The target is a Mut7-C RNAse domain-containing protein from Halobacteria.

Target sequence: MGRRFFLDVMLGSLSTYLRMCGYDAAYALDRGVEADDAILELAGTEDRTLVTRDVQLAERADDAFLIESLDVRDQLRELRNDGVNLSLSEPARCSSCNGKLVRDDGPAPDHAPDGKPVWRCRDCGKRFWKGSHWESVERTLSEL

Starting minibinder sequence: MTAEEFNKELDELEALYNKYVERGVTDDDIKELEVKNNKIFRQMMSSFYENPNPLTDEEFDALEDRRKEILDKIASL

Modelled complex:
Amino acid sequence: MGRRFFLDVMLGSLSTYLRMCGYDAAYALDRGVEADDAILELAGTEDRTLVTRDVQLAERADDAFLIESLDVRDQLRELRNDGVNLSLSEPARCSSCNGKLVRDDGPAPDHAPDGKPVWRCRDCGKRFWKGSHWESVERTLSEL
Amino acid sequence: MTAEEFNKELDELEALYNKYVERGVTDDDIKELEVKNNKIFRQMMSSFYENPNPLTDEEFDALEDRRKEILDKIASL
């Protein structure tokens, strides 16, 4: 029952952050759509909050959040101020494709630390662990 | 991608920015620059999960600083 998002073409960085925070966050270019009508149709039929910087598109959507800032840190502040929880938890969503992550007990990636949990995306196969980039995102979110 | 390859992509983005500013930037140009900047970010974030990881922490931080600097310039248009 968590909030589900559909992010407009200009919000690719924000989609990555939201997925790392565990949200189901679809992104327009991942779906191969750019046209306003296609975006509105997908967000509506999938019952997603449309996130966009385009005022006219936001006004046409049944459920929308208008982002005013260009910088992703300010965009995250706008969402937090609207009540969106922005904390890192256990990896649940692939930051690359929005697929669900599962624990992966197979051979560790070459550069993964020994003994650290590894996750794998069920859709695209990418492998994830809590590395330095995870820590960098933790810091960014803590400084909001 | 390696840090060298990412820097080349950022060079190309900055060159495109300069070209558009010189001839008179349009709203469509701004949107294109923003989308390309975000694509580089998403690719940088993806590289940490590749085997082997092509970026050190220092390389990632330097690339991210550079990417944000270009984004600030785009935001000023």
């Amino acid at each position: 029952m968590g909030r589900r998002f559909f992010l407009d073409v200009m919000l690719g960085s924000l989609s990555t952050y939201l997925r790392m925070c565990g949200y189901d966050a679809a992104y327009a270019l991942d779906r191969g759509v750019e046209a306003d009508d296609a975006i509105l149709e997908l967000a509506g039929t999938e019952d997603r909050t449309l996130v966009t910087r385009d005022v006219q598109l936001a006004e046409r959507a049944d459920d929308a959040f208008l982002i005013e800032s260009l910088d992703v840190r300010d965009q995250l502040r706008e969402l937090r101020n609207d009540g969106v929880n922005l904390s890192l938890s256990e990896p649940a969503r692939c930051s690359s494709c929005n697929g669900k992550l599962v624990r992966d007990d197979g051979p560790a990636p070459d550069h993964a630390p020994d003994g650290k949990p590894v996750w794998r995306c069920r859709d695209c196969g990418k492998r994830f662990w809590k590395g330095s980039h995870w820590e960098s995102v933790e810091r960014t979110l803590s400084e909001l | 991608m390696t840090a060298e390859e990412f820097n080349k992509e950022l060079d190309e983005l900055e060159a495109l920015y300069n070209k558009y500013v010189e001839r008179g930037v349009t709203d469509d140009d701004i949107k294109e620059l923003e989308v390309k900047n975000n694509k580089i970010f998403r690719q940088m974030m993806s590289s940490f999960y590749e085997n082997p990881n092509p970026l050190t922490d220092e390389e990632f931080d330097a690339l991210e600083d550079r990417r944000k600097e270009i984004l600030d310039k785009i935001a000023s248009l």

All structures and mutation effects described here come from computation, and none has been measured experimentally.

## Step 1: D57F

D57F is predicted to be neutral against the starting design, which remains the reference, the best design so far. In binder helix 3, aspartate hydrogen-bonds to target S132, whereas phenylalanine rests against target S136 and R139. The exchange of a polar contact for packing appears roughly even.

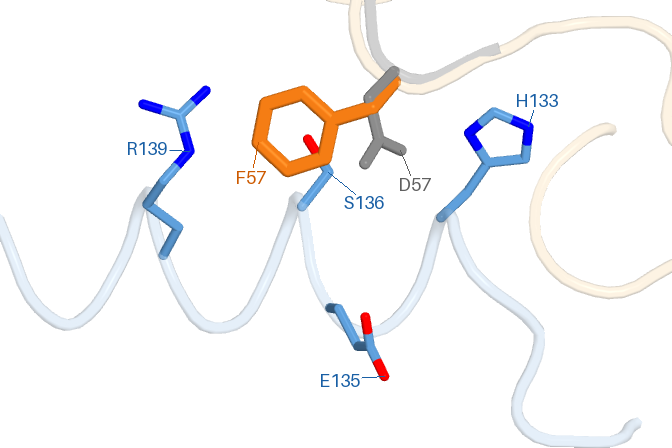
D57F near target H133, S136 and R139, with the old binder overlaid on the new pose, the old side chain gray, the new one orange and target residues blue. Each close-up shows one of several predicted models, with close polar atoms joined by dashes; the text goes by what most predictions agree on, which may be fewer bonds.

## Step 2: A75I

A75I leaves the score essentially unchanged and is not kept. Alanine and isoleucine both contact target L70 from helix 3, so the extra hydrophobic bulk reaches no new partner.

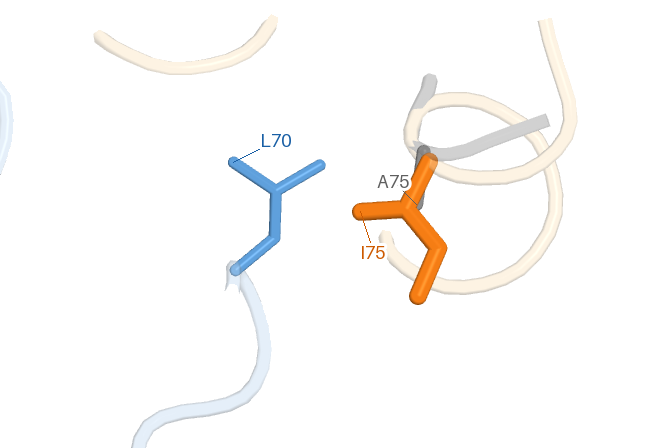
A75I beside target L70.

## Step 3: F48H+N51E

F48H+N51E is superior by the score and becomes the reference. In helix 2, histidine preserves the phenylalanine's contact with target H133. In the following loop, binder N51 lies against target D110, while E51 forms a salt bridge with target R127. This charge pairing may explain the gain, although the mutations are not separated. Elsewhere, binder E34 loses its salt bridge to target R53 and sits near the acidic target D71.

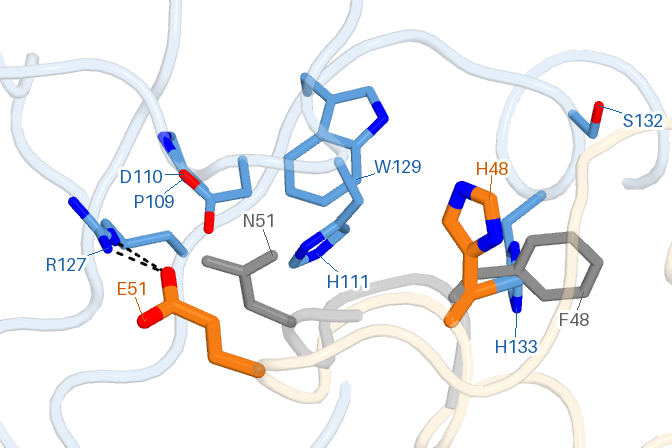
F48H+N51E with target D110, R127, W129 and H133.

## Step 4: E34V

E34V is predicted to be beneficial and is carried forward. In helix 2, glutamate touches target L70 but places a negative charge near target D71. Valine packs against both target M10 and L70, and the pose shifts. A nonpolar side chain probably suits this hydrophobic patch better while also removing the repulsion.

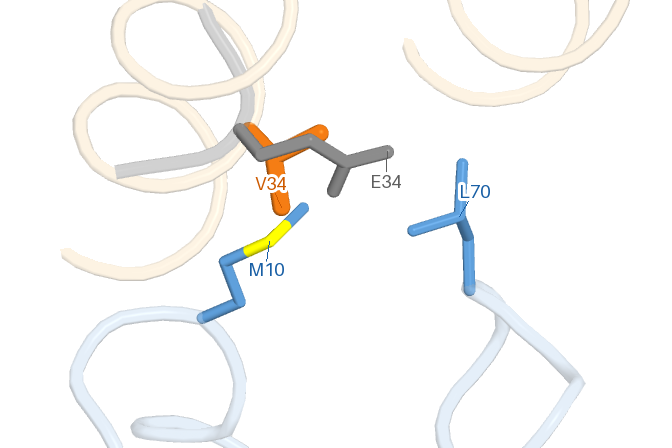
E34V with target M10 and L70, the old binder overlaid on the new pose.

## Step 5: N38H+F41I

By the score, N38H+F41I is far inferior to the reference and is discarded. Both positions lie in helix 2. Histidine retains the asparagine's hydrogen bonds to target S13 and the M10 backbone. Binder F41 covers target S13, T16 and Y17, whereas isoleucine only grazes S13. Lost packing is a plausible cause, but a penalty from the larger histidine cannot be excluded.

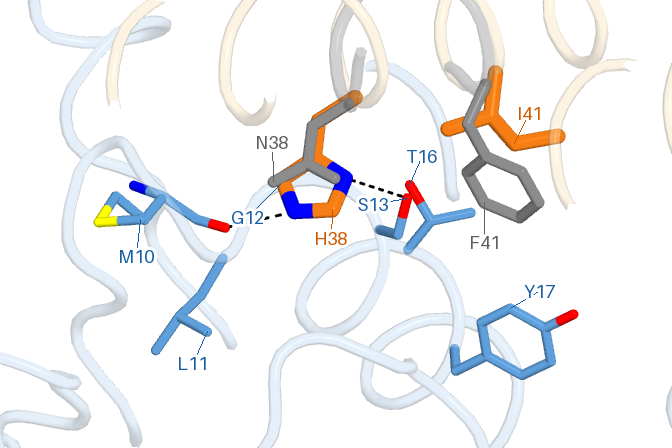
N38H+F41I with target M10, S13, T16 and Y17.

## Step 6: V34A+E51K

V34A+E51K is predicted to be strongly deleterious, and the reference stands. Alanine scarcely reaches target M10 and L70, the patch that valine covers. Binder E51, only loosely in contact with target H111 and W129 in the current reference, gives way to a lysine with a backbone hydrogen bond to H111. Reduced hydrophobic packing, the charge reversal or both may be responsible.

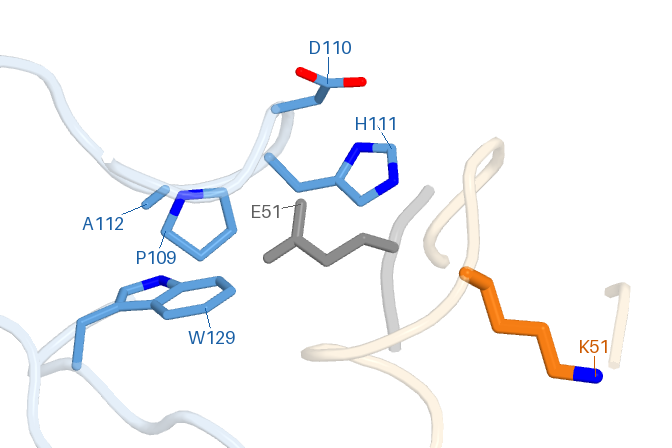
E51K near target P109, D110, H111 and W129.

## Step 7: N38S

N38S scores on a par with the reference and is not adopted. Serine sits against target G12 and gives up the asparagine's hydrogen bonds to target M10 and S13. Those bonds may be dispensable, or offset by new contacts elsewhere, such as binder Y49 with target W129.

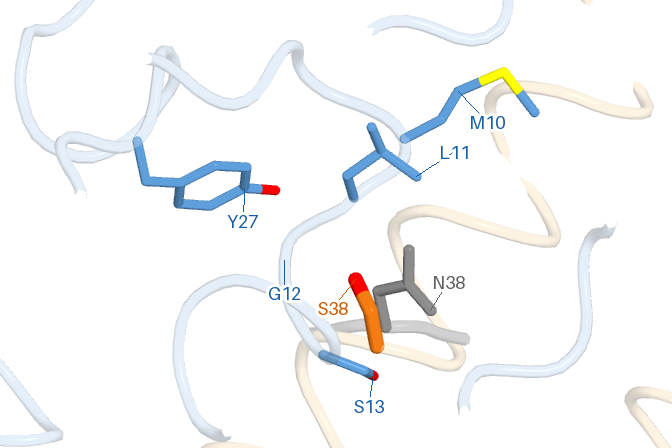
N38S with target M10, G12 and S13.

## Step 8: N38R+E51N

A strongly deleterious effect is predicted for N38R+E51N, which is rejected. The binder cannot be placed reliably on the target, so there are no new contacts to interpret. Arginine may be too long for the site beside target M10 and S13, but its effect is not separable from that of E51N.

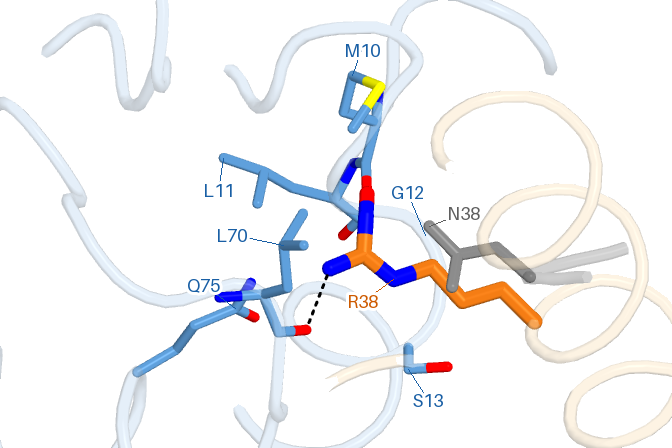
N38R with target M10, G12, S13 and L70.

## Step 9: R42N+E51H

R42N+E51H is inferior by the score and is dropped. From helix 2, binder R42 lies against target G12 and Y27 and forms a salt bridge with target D30. Asparagine instead hydrogen-bonds to target T16 and the G12 backbone, while binder H51 finds no stable partner. The new bonds may not make up for the lost arginine contacts, though either mutation could contribute.

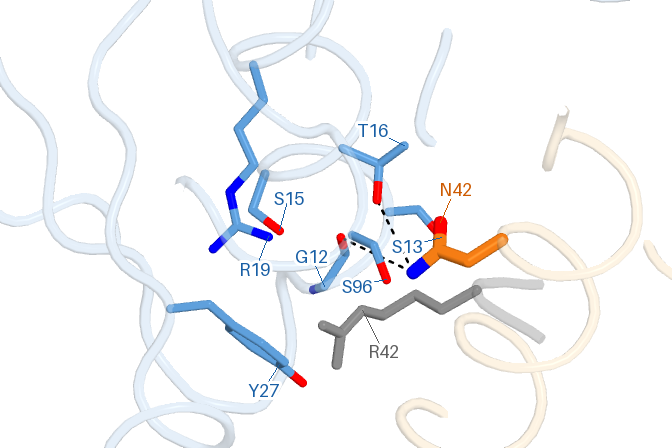
R42N with target G12, T16, R19 and Y27.

## Step 10: H48Q+P52V

H48Q+P52V is predicted to be deleterious, so the pair is not kept. Glutamine maintains the histidine's contact with target H133. In the binder loop, P52 rests on target H111, which valine hardly touches. Replacing proline may also loosen the loop, but this step alone cannot apportion the loss.

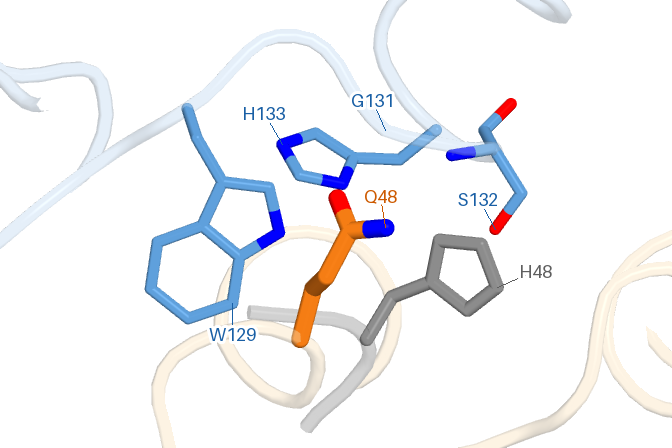
H48Q near target W129, S132 and H133.

## Step 11: F41M

The predicted effect of F41M is neutral, and phenylalanine stays. Methionine keeps the contacts with target S13 and Y17 but not T16, which gains a hydrogen bond from binder R42. A long, flexible hydrophobic side chain can apparently stand in for the aromatic ring.

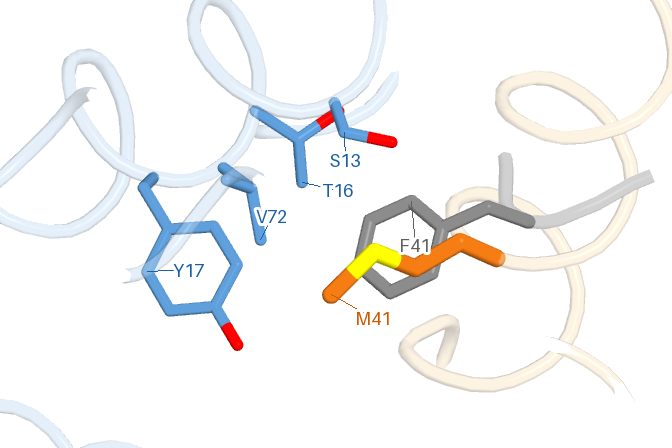
F41M with target S13, T16 and Y17.

## Step 12: Y49N+A75Y

Y49N+A75Y is neither superior nor inferior by the score and is not retained. Binder Y49, late in helix 2, contacts target F128 and H133; asparagine keeps F128 and hydrogen-bonds to the target R127 backbone. Binder Y75 reaches farther than alanine, meeting target L70 and D71 and hydrogen-bonding to the V72 backbone. Binder V34 meanwhile loses target M10, so gains and losses may cancel.

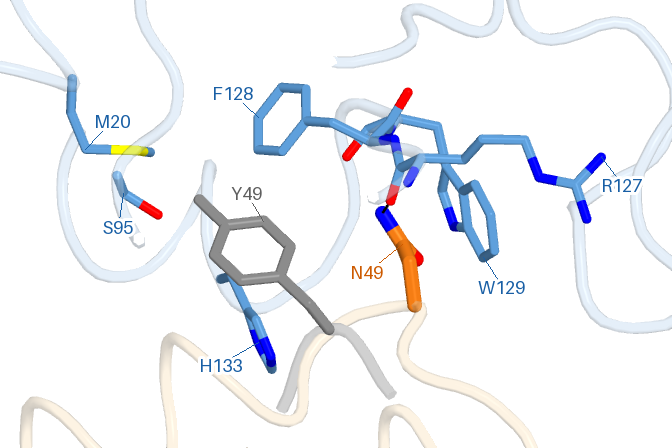
Y49N with target R127, F128, W129 and H133.

## Step 13: E51F

E51F is predicted to be neutral, leaving the reference unchanged. Glutamate brushes target H111 and W129, and phenylalanine brushes only H111. The ring finds no substantial surface to cover from this loop position.

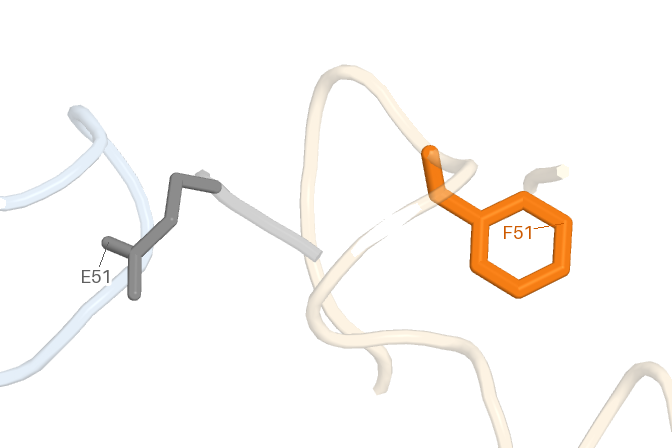
E51F, with the old binder overlaid on the new pose and no target residue close enough to be drawn.

## Step 14: R42H

R42H is far inferior by the score and is rejected. Histidine touches target S96 and hydrogen-bonds to its backbone, but forfeits the salt bridge to target D30 and the packing against G12 and Y27. In agreement with step 9, the arginine's reach and positive charge seem to outweigh any repulsion from nearby target R19.

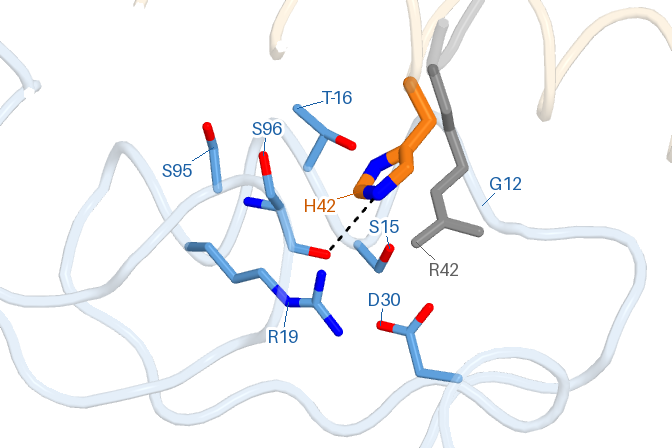
R42H with target G12, R19, D30 and S96.

## Step 15: E51I

E51I makes no appreciable difference to the score and is not carried forward. Isoleucine replaces the glutamate's marginal contacts with packing against target P109, R127 and W129. The contacts do not explain why this closer fit brings no gain.

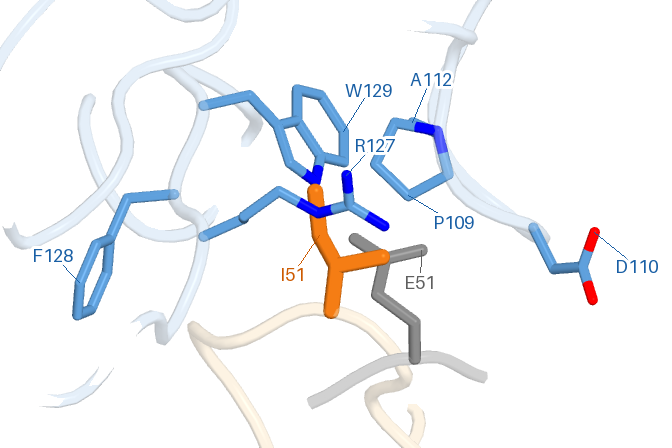
E51I with target P109, R127 and W129, the old binder overlaid on the new pose.

## Step 16: E51D

E51D is predicted to be deleterious, and glutamate stays. Aspartate has the same charge but loses even the light contacts with target H111 and W129. Since uncharged phenylalanine and isoleucine are tolerated, a short, charged side chain may be a particularly poor match here.

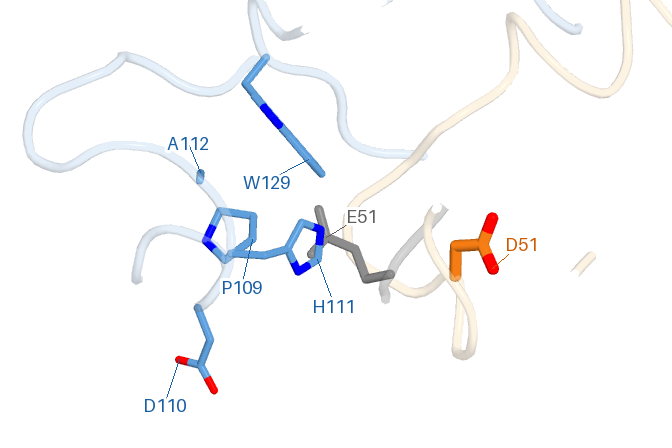
E51D near target P109, D110, H111 and W129.

## Step 17: H48Q

H48Q alone is far superior by the score and becomes the reference. Both side chains lie against target H133, so the local contact does not explain the gain. The differences are nearby: binder M45 now contacts target Y17, binder S46 makes a backbone hydrogen bond to target K126, and binder Y49 reaches target W129. Glutamine may let this end of helix 2 seat more closely. Comparison with step 10 points to P52V as the deleterious member of that pair.

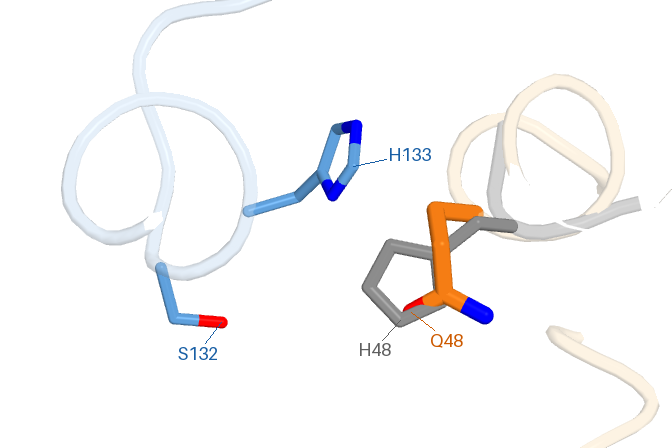
H48Q beside target S132 and H133.

## Final design and target preferences

The best design is that of step 17, which carries E34V+F48Q+N51E relative to the start. It is far superior to the starting design by the score, and its interface is predicted with confidence.

Final sequence: MTAEEFNKELDELEALYNKYVERGVTDDDIKELVVKNNKIFRQMMSSQYEEPNPLTDEEFDALEDRRKEILDKIASL

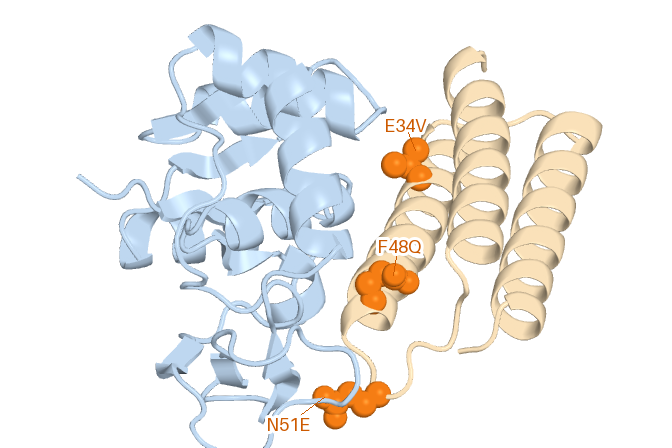
The final complex, with the target pale blue, the binder pale orange and the side chains of E34V+F48Q+N51E as orange spheres.

The predictions favor an interface carried mainly by binder helix 2. Position 34 is best served by a nonpolar side chain, such as valine, large enough to cover target M10 and L70. Position 41 suits phenylalanine or methionine against target S13 and Y17, and position 42 favors arginine paired with target D30. At position 48, beside target H133, glutamine is the best residue tested, with binder M45 and Y49 packing nearby. Position 38 accepts a compact polar residue, asparagine or serine. In the loop, proline is favored at 52, while 51 tolerates isoleucine and phenylalanine as well as glutamate, which pairs with target R127 in the final model. The mutations tested in helix 3 offer no predicted advantage.

The predictions disfavor glutamate at binder position 34, histidine at 42, aspartate at 51 and valine at 52. Alanine at 34, bulky residues at 38, isoleucine at 41, asparagine at 42, and lysine, asparagine or histidine at 51 also warrant caution, although the evidence against them comes only from paired mutations.